# Designing a minibinder against a PadR family regulator

## The starting design

The starting design is a 93-residue minibinder that lays its first and third helices against a PadR family transcriptional regulator from Mycoplasmatota. The target sequence may represent one domain of that protein. Nothing here has been assayed: all structures and effects on binding are model predictions.

Target: MNTQMKKGIVELCIMKLIQHKKSSTFEILSKMKNLEVSENTIYPILRRLYSDGFLKQEKANNEVGAPRKYYDLTDRGLEQLNLLMGEWEEFTHSVNQILKGENHE

Starting design: NEESEAASGYTVSEVRRILNRMRAQLSTIFEALSRGGLSAEELRRLLEQLARIRREAERFEGFESLIDYIEDLTAMAEELRAVAREQLRAALQ

The binder's Phe30, Leu33, Leu80 and Val83 gather around target Phe26, while binder Met76 lies against target Leu29 and Tyr43. Salt bridges join binder Glu31 to target Lys33, binder Asp72 to target Arg47, and binder Glu79 and Glu86 to target Arg68.

Each candidate changes the binder and is compared with the working design, the best one so far.

## Helix 3 along target Phe26, Tyr43 and Arg68

V83Q/E86R is predicted to weaken binding. The candidate has no reliable docked position. Binder Val83 had covered target Phe26 and binder Glu86 had paired with target Arg68, so a polar group beside the ring or a repelling charge could each be responsible.

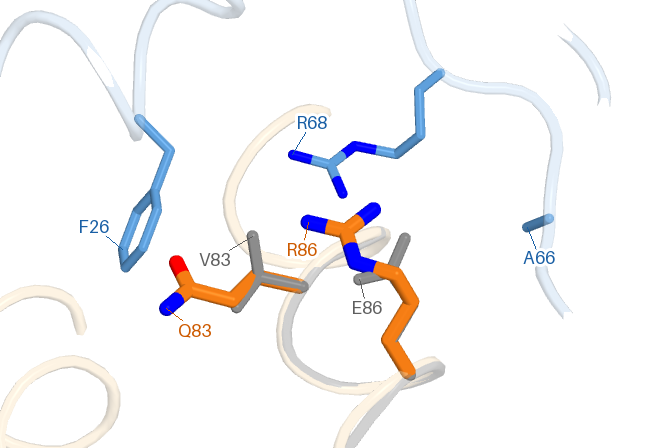
V83Q/E86R laid onto the earlier pose near target Phe26 and Arg68, with old side chains gray, new ones orange and target residues blue. Throughout, dashed lines are the polar contacts of just the one model drawn; the text follows the consensus of the predictions, so the two can differ.

With M76F, predicted affinity rises sharply. Like methionine, binder Phe76 touches target Leu29 and Tyr43, and it also reaches Glu39, which gains a salt bridge from binder Arg23. A broad, rigid ring probably fills this space better than a flexible chain. This becomes the working design.

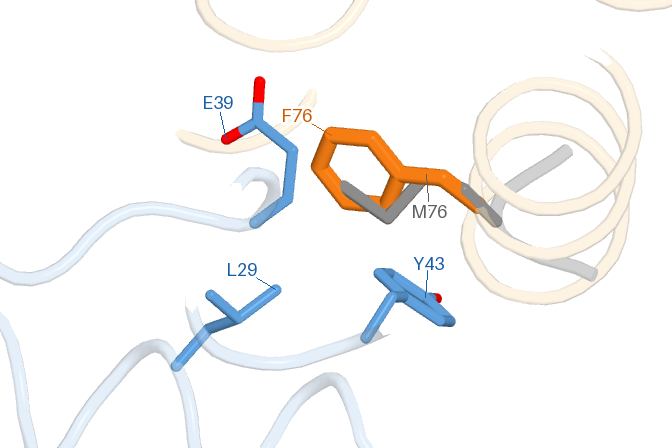
M76F among target Leu29, Glu39 and Tyr43.

A75L leaves predicted affinity about level. Alanine and leucine both rest against target Tyr43, and the extra bulk finds no new partner. Binder Ala75 stays.

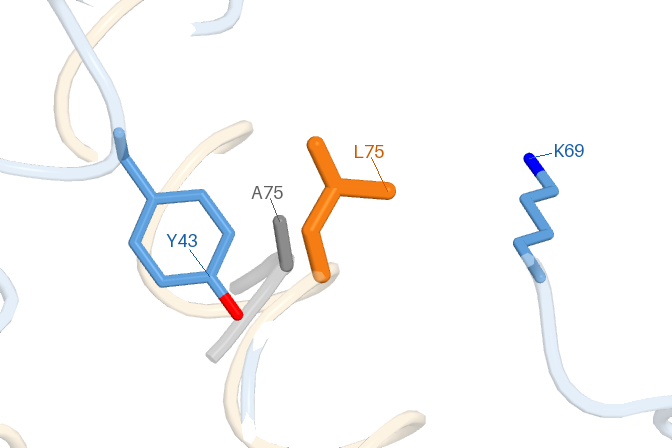
A75L beside target Tyr43 and Lys69.

F76M/R81F is predicted to weaken binding greatly. Binder Met76 keeps target Glu39 and Tyr43 but loses Leu29, while binder position 81 has no stable contact either way. Undoing the earlier gain at 76 is the likely cause.

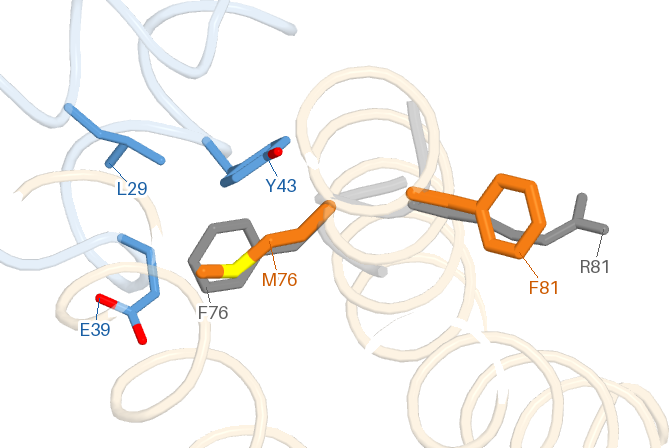
F76M/R81F, with target Leu29, Glu39 and Tyr43.

Predicted affinity hardly moves with E86W. The binder gives up a salt bridge to target Arg68, and the tryptophan only grazes target Glu63. That bridge seems dispensable, but the change is not kept.

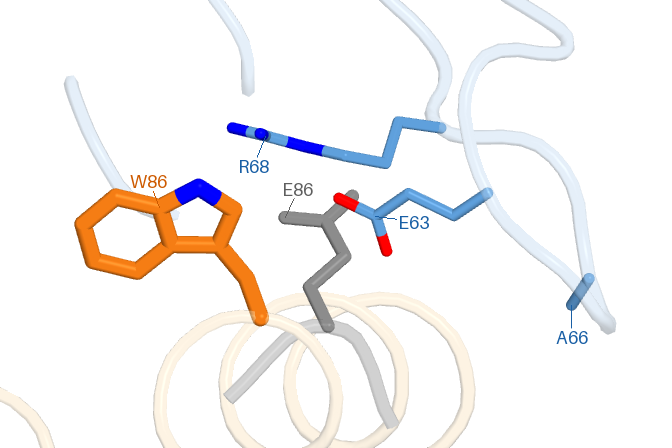
E86W near target Glu63, Ala66 and Arg68.

## Target Lys69 and the Val64 loop

A75D/R89F is predicted to strengthen binding. Binder Asp75 still lies against target Tyr43 and adds a salt bridge to target Lys69. Binder Phe89 settles on target Val64, which arginine only brushed. Elsewhere, binder Asp68 gains a salt bridge to target Arg47, and binder Glu79 loses contact with target Thr25. Either change could contribute, and both enter the working design.

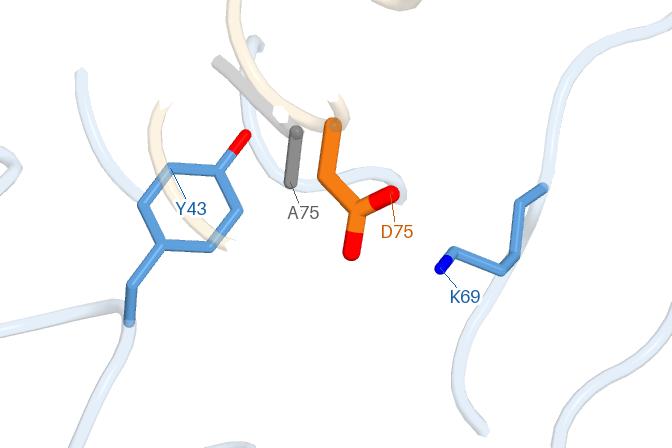
A75D beside target Tyr43 and Lys69.

F89H makes little difference to predicted affinity. Histidine also rests on target Val64, and binder Glu86 gains a hydrogen bond to target Asn62. Either ring appears acceptable, and binder Phe89 remains.

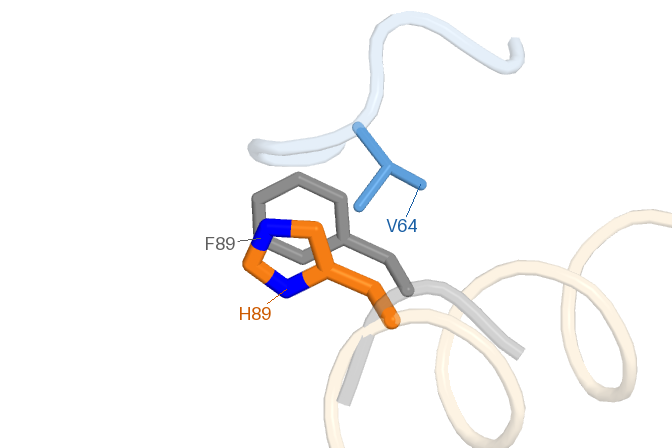
F89H next to target Val64.

Predicted affinity falls with V83M/R85M. Binder Met83 still meets target Phe26, binder Met85 makes fuller contact with target Ala66 than arginine did, and binder Glu86 engages target Asn62. These contacts do not explain the decline.

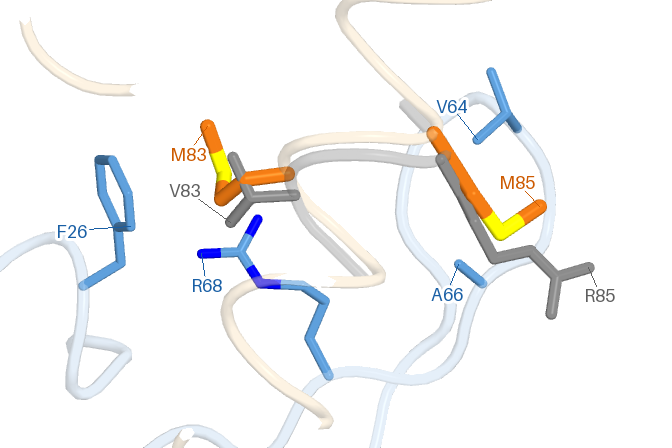
V83M/R85M with target Phe26, Val64, Ala66 and Arg68.

## The Tyr43 region and the binder's periphery

F76L is predicted to weaken binding. Binder Leu76 holds target Glu39 and Tyr43 but no longer reaches Leu29, and binder Arg23 loses its salt bridge to target Glu39. A new hydrogen bond from binder Asp75 to target Tyr43 apparently cannot compensate. Hydrophobicity alone seems insufficient here without the ring's size and shape.

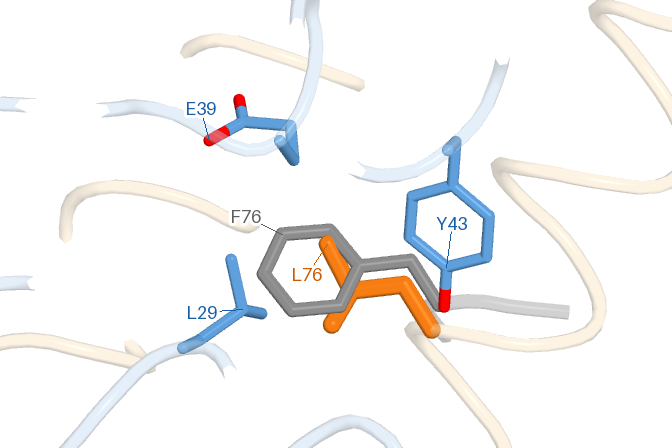
F76L among target Leu29, Glu39 and Tyr43.

S8A leaves predicted binding essentially unchanged. Neither side chain at this binder loop position has a lasting contact with the target, and serine is retained.

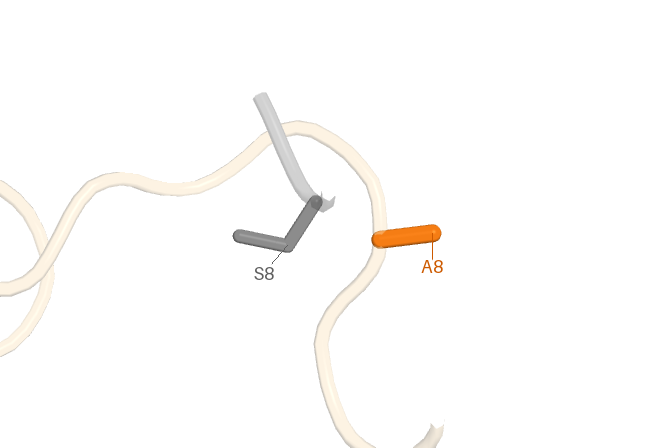
S8A, with no target residue close enough to draw.

Under D72S/F76V, predicted affinity drops steeply. No dependable pose emerges. Serine cannot reproduce binder Asp72's salt bridge to target Arg47, and valine is probably too small to span target Leu29, Glu39 and Tyr43. The two effects cannot be separated.

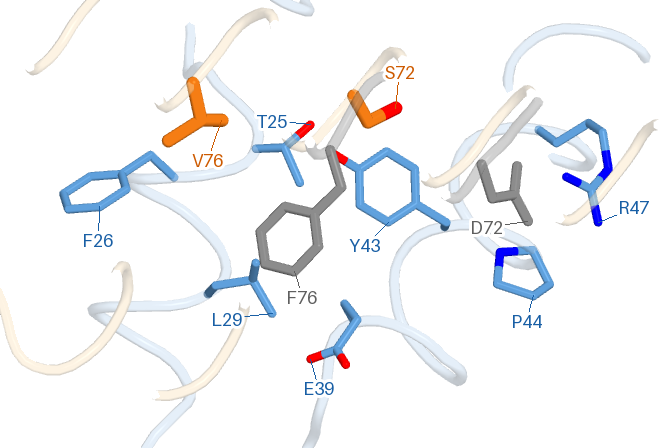
D72S/F76V laid onto the earlier pose, near target Leu29, Glu39, Tyr43 and Arg47.

S34Y/L73V/R85K is predicted to weaken binding severely. Again the binder's placement is uncertain. Binder Ser34 had only skimmed target Phe26 and Ser30, binder Arg85 had skimmed target Ala66, and binder Leu73 had no persistent target contact. Shortening that leucine might disturb the binder's own packing, but the contacts cannot tell us.

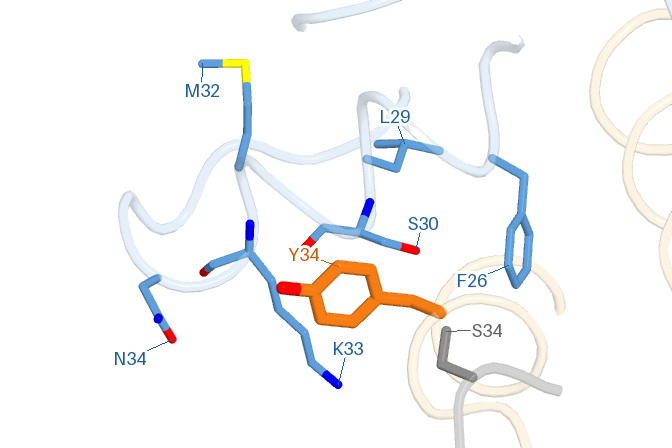
S34Y laid onto the earlier pose, near target Phe26, Ser30 and Lys33.

For D68F, predicted affinity holds roughly steady. Binder Phe68 lies against target Arg47 without the aspartate's salt bridge. Rings can pair well with arginine, which may offset the loss. Aspartate stays.

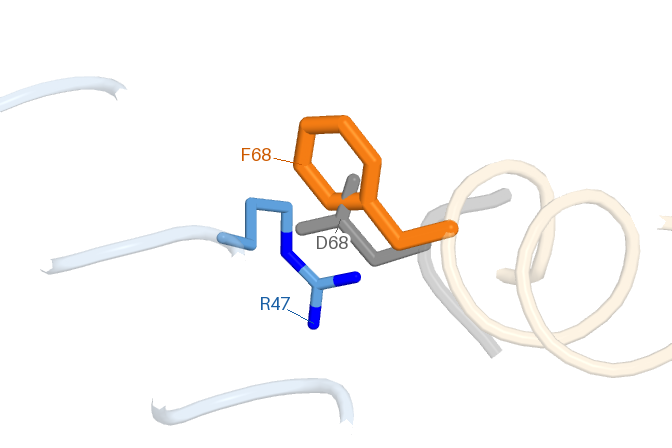
D68F beside target Arg47.

## The Phe26 face and its surroundings

L80Q brings a large fall in predicted affinity. Binder Leu80 had pressed against target Phe26, whereas glutamine makes no stable contact. The binder shifts: its Asp68 and Asp72 lose interactions with target Arg47, and its Tyr69 moves onto target Glu39 and Tyr43. This single change suggests that nonpolar contact with target Phe26 helps position the whole helix.

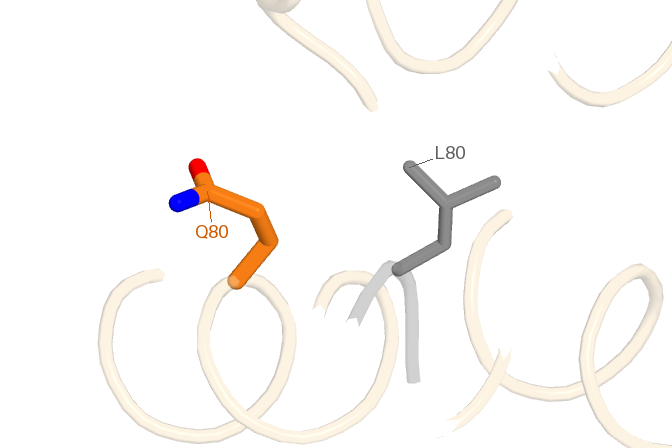
L80Q, with the old binder laid onto the new pose and no target residue close enough to draw.

R17E/F89A has little effect on predicted affinity. Binder position 17 has no regular target partner with either charge. Binder Ala89 only brushes target Val64, while binder Ala82 and Glu86 form hydrogen bonds with target Asn62. The ring at 89 thus seems optional, which hints that Asp75 mattered more in the earlier pair. Neither change is adopted.

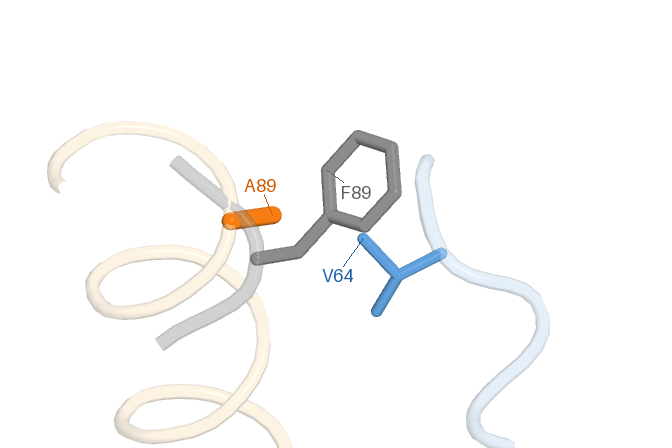
F89A next to target Val64.

D72Y/A82L/E86I is predicted to weaken binding. Binder Tyr72 keeps target Tyr43, touches Thr25 and hydrogen-bonds to Glu39, but gives up the bridge to Arg47. Binder Leu82 meets target Gly65 instead of Arg68, and binder Ile86 loses Arg68 too. The pose moves, pulling binder Leu33 off target Phe26 and binder Asp68 off target Arg47. The new contacts apparently do not repay these losses.

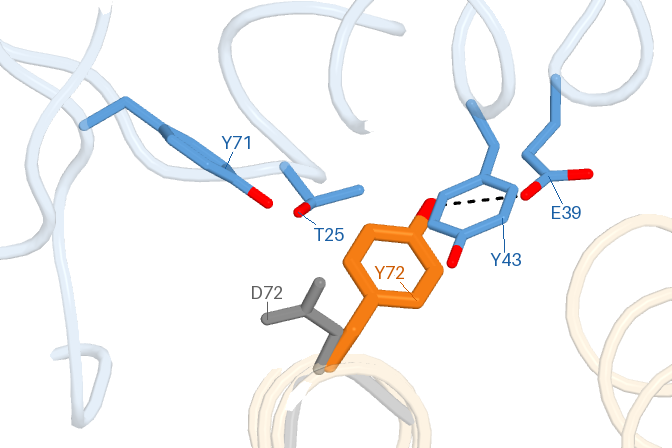
D72Y near target Thr25, Glu39 and Tyr43, with the old binder laid onto the new pose.

With S34Y/R81Y/R85K, predicted affinity rises. Binder Tyr34 reaches across target Ser30 and Lys33, where serine offered little surface. Binder Lys85 lies against target Val64 and hydrogen-bonds to its backbone, while position 81 still has no steady partner. Binder Phe30 also gains contact with target Lys33, and binder Glu86 with target Asn62. No one change can be credited, and all three are kept. Since S34Y and R85K also appeared alongside L73V, suspicion for that earlier decline falls on L73V, though it was never tried alone.

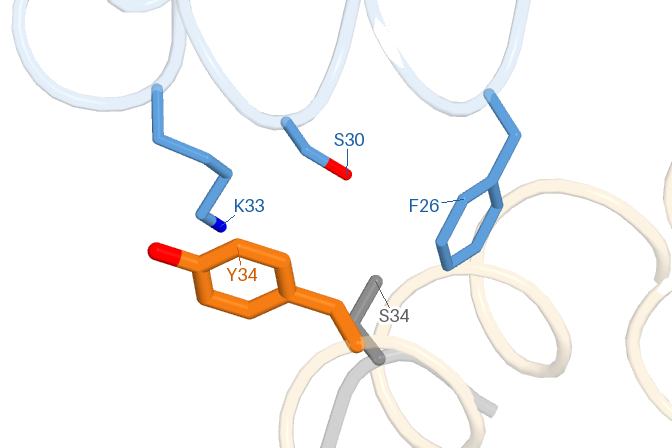
S34Y beside target Phe26, Ser30 and Lys33.

## What the target asks of a binder

The best design overall carries S34Y/A75D/M76F/R81Y/R85K/R89F. It is predicted to bind far more strongly than the starting design, with a confidently modelled interface.

Final design: NEESEAASGYTVSEVRRILNRMRAQLSTIFEALYRGGLSAEELRRLLEQLARIRREAERFEGFESLIDYIEDLTDFAEELYAVAKEQLFAALQ

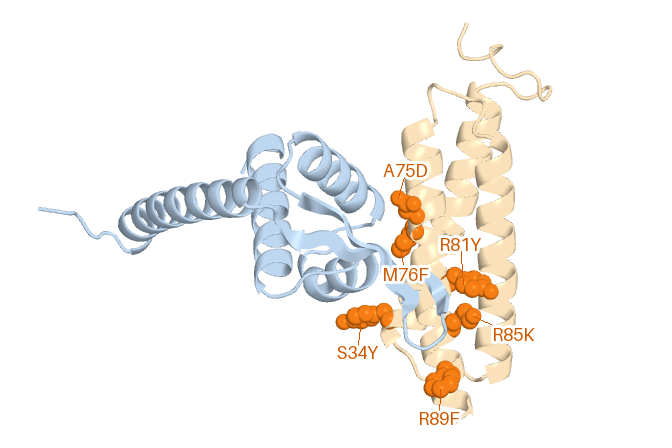
The final complex, with the target pale blue, the binder pale orange and side chains that differ from the start as orange spheres.

The predictions favor a hydrophobic center. Binder position 76 does best with phenylalanine, spanning target Leu29, Glu39 and Tyr43, ahead of methionine or leucine. Target Phe26 favors nonpolar neighbors, most clearly binder Leu80, accompanied by Phe30, Leu33 and Val83.

Around that center, the favored design answers positive target residues with acids: binder Glu31 for Lys33, Asp72 for Arg47, Asp75 for Lys69 and Glu79 for Arg68. Binder Tyr34 and Lys85 extend the edges, although their support comes from a combined change. Binder positions 68, 86 and 89 tolerate quite different side chains, and changes at 8 and 17 appear to matter little.

The predictions argue against a polar residue at binder position 80 or a smaller one at 76. With less certainty, because other changes came along, they also discourage replacing binder Asp72 or Val83, shortening binder Leu73, or placing a positive charge opposite target Arg68.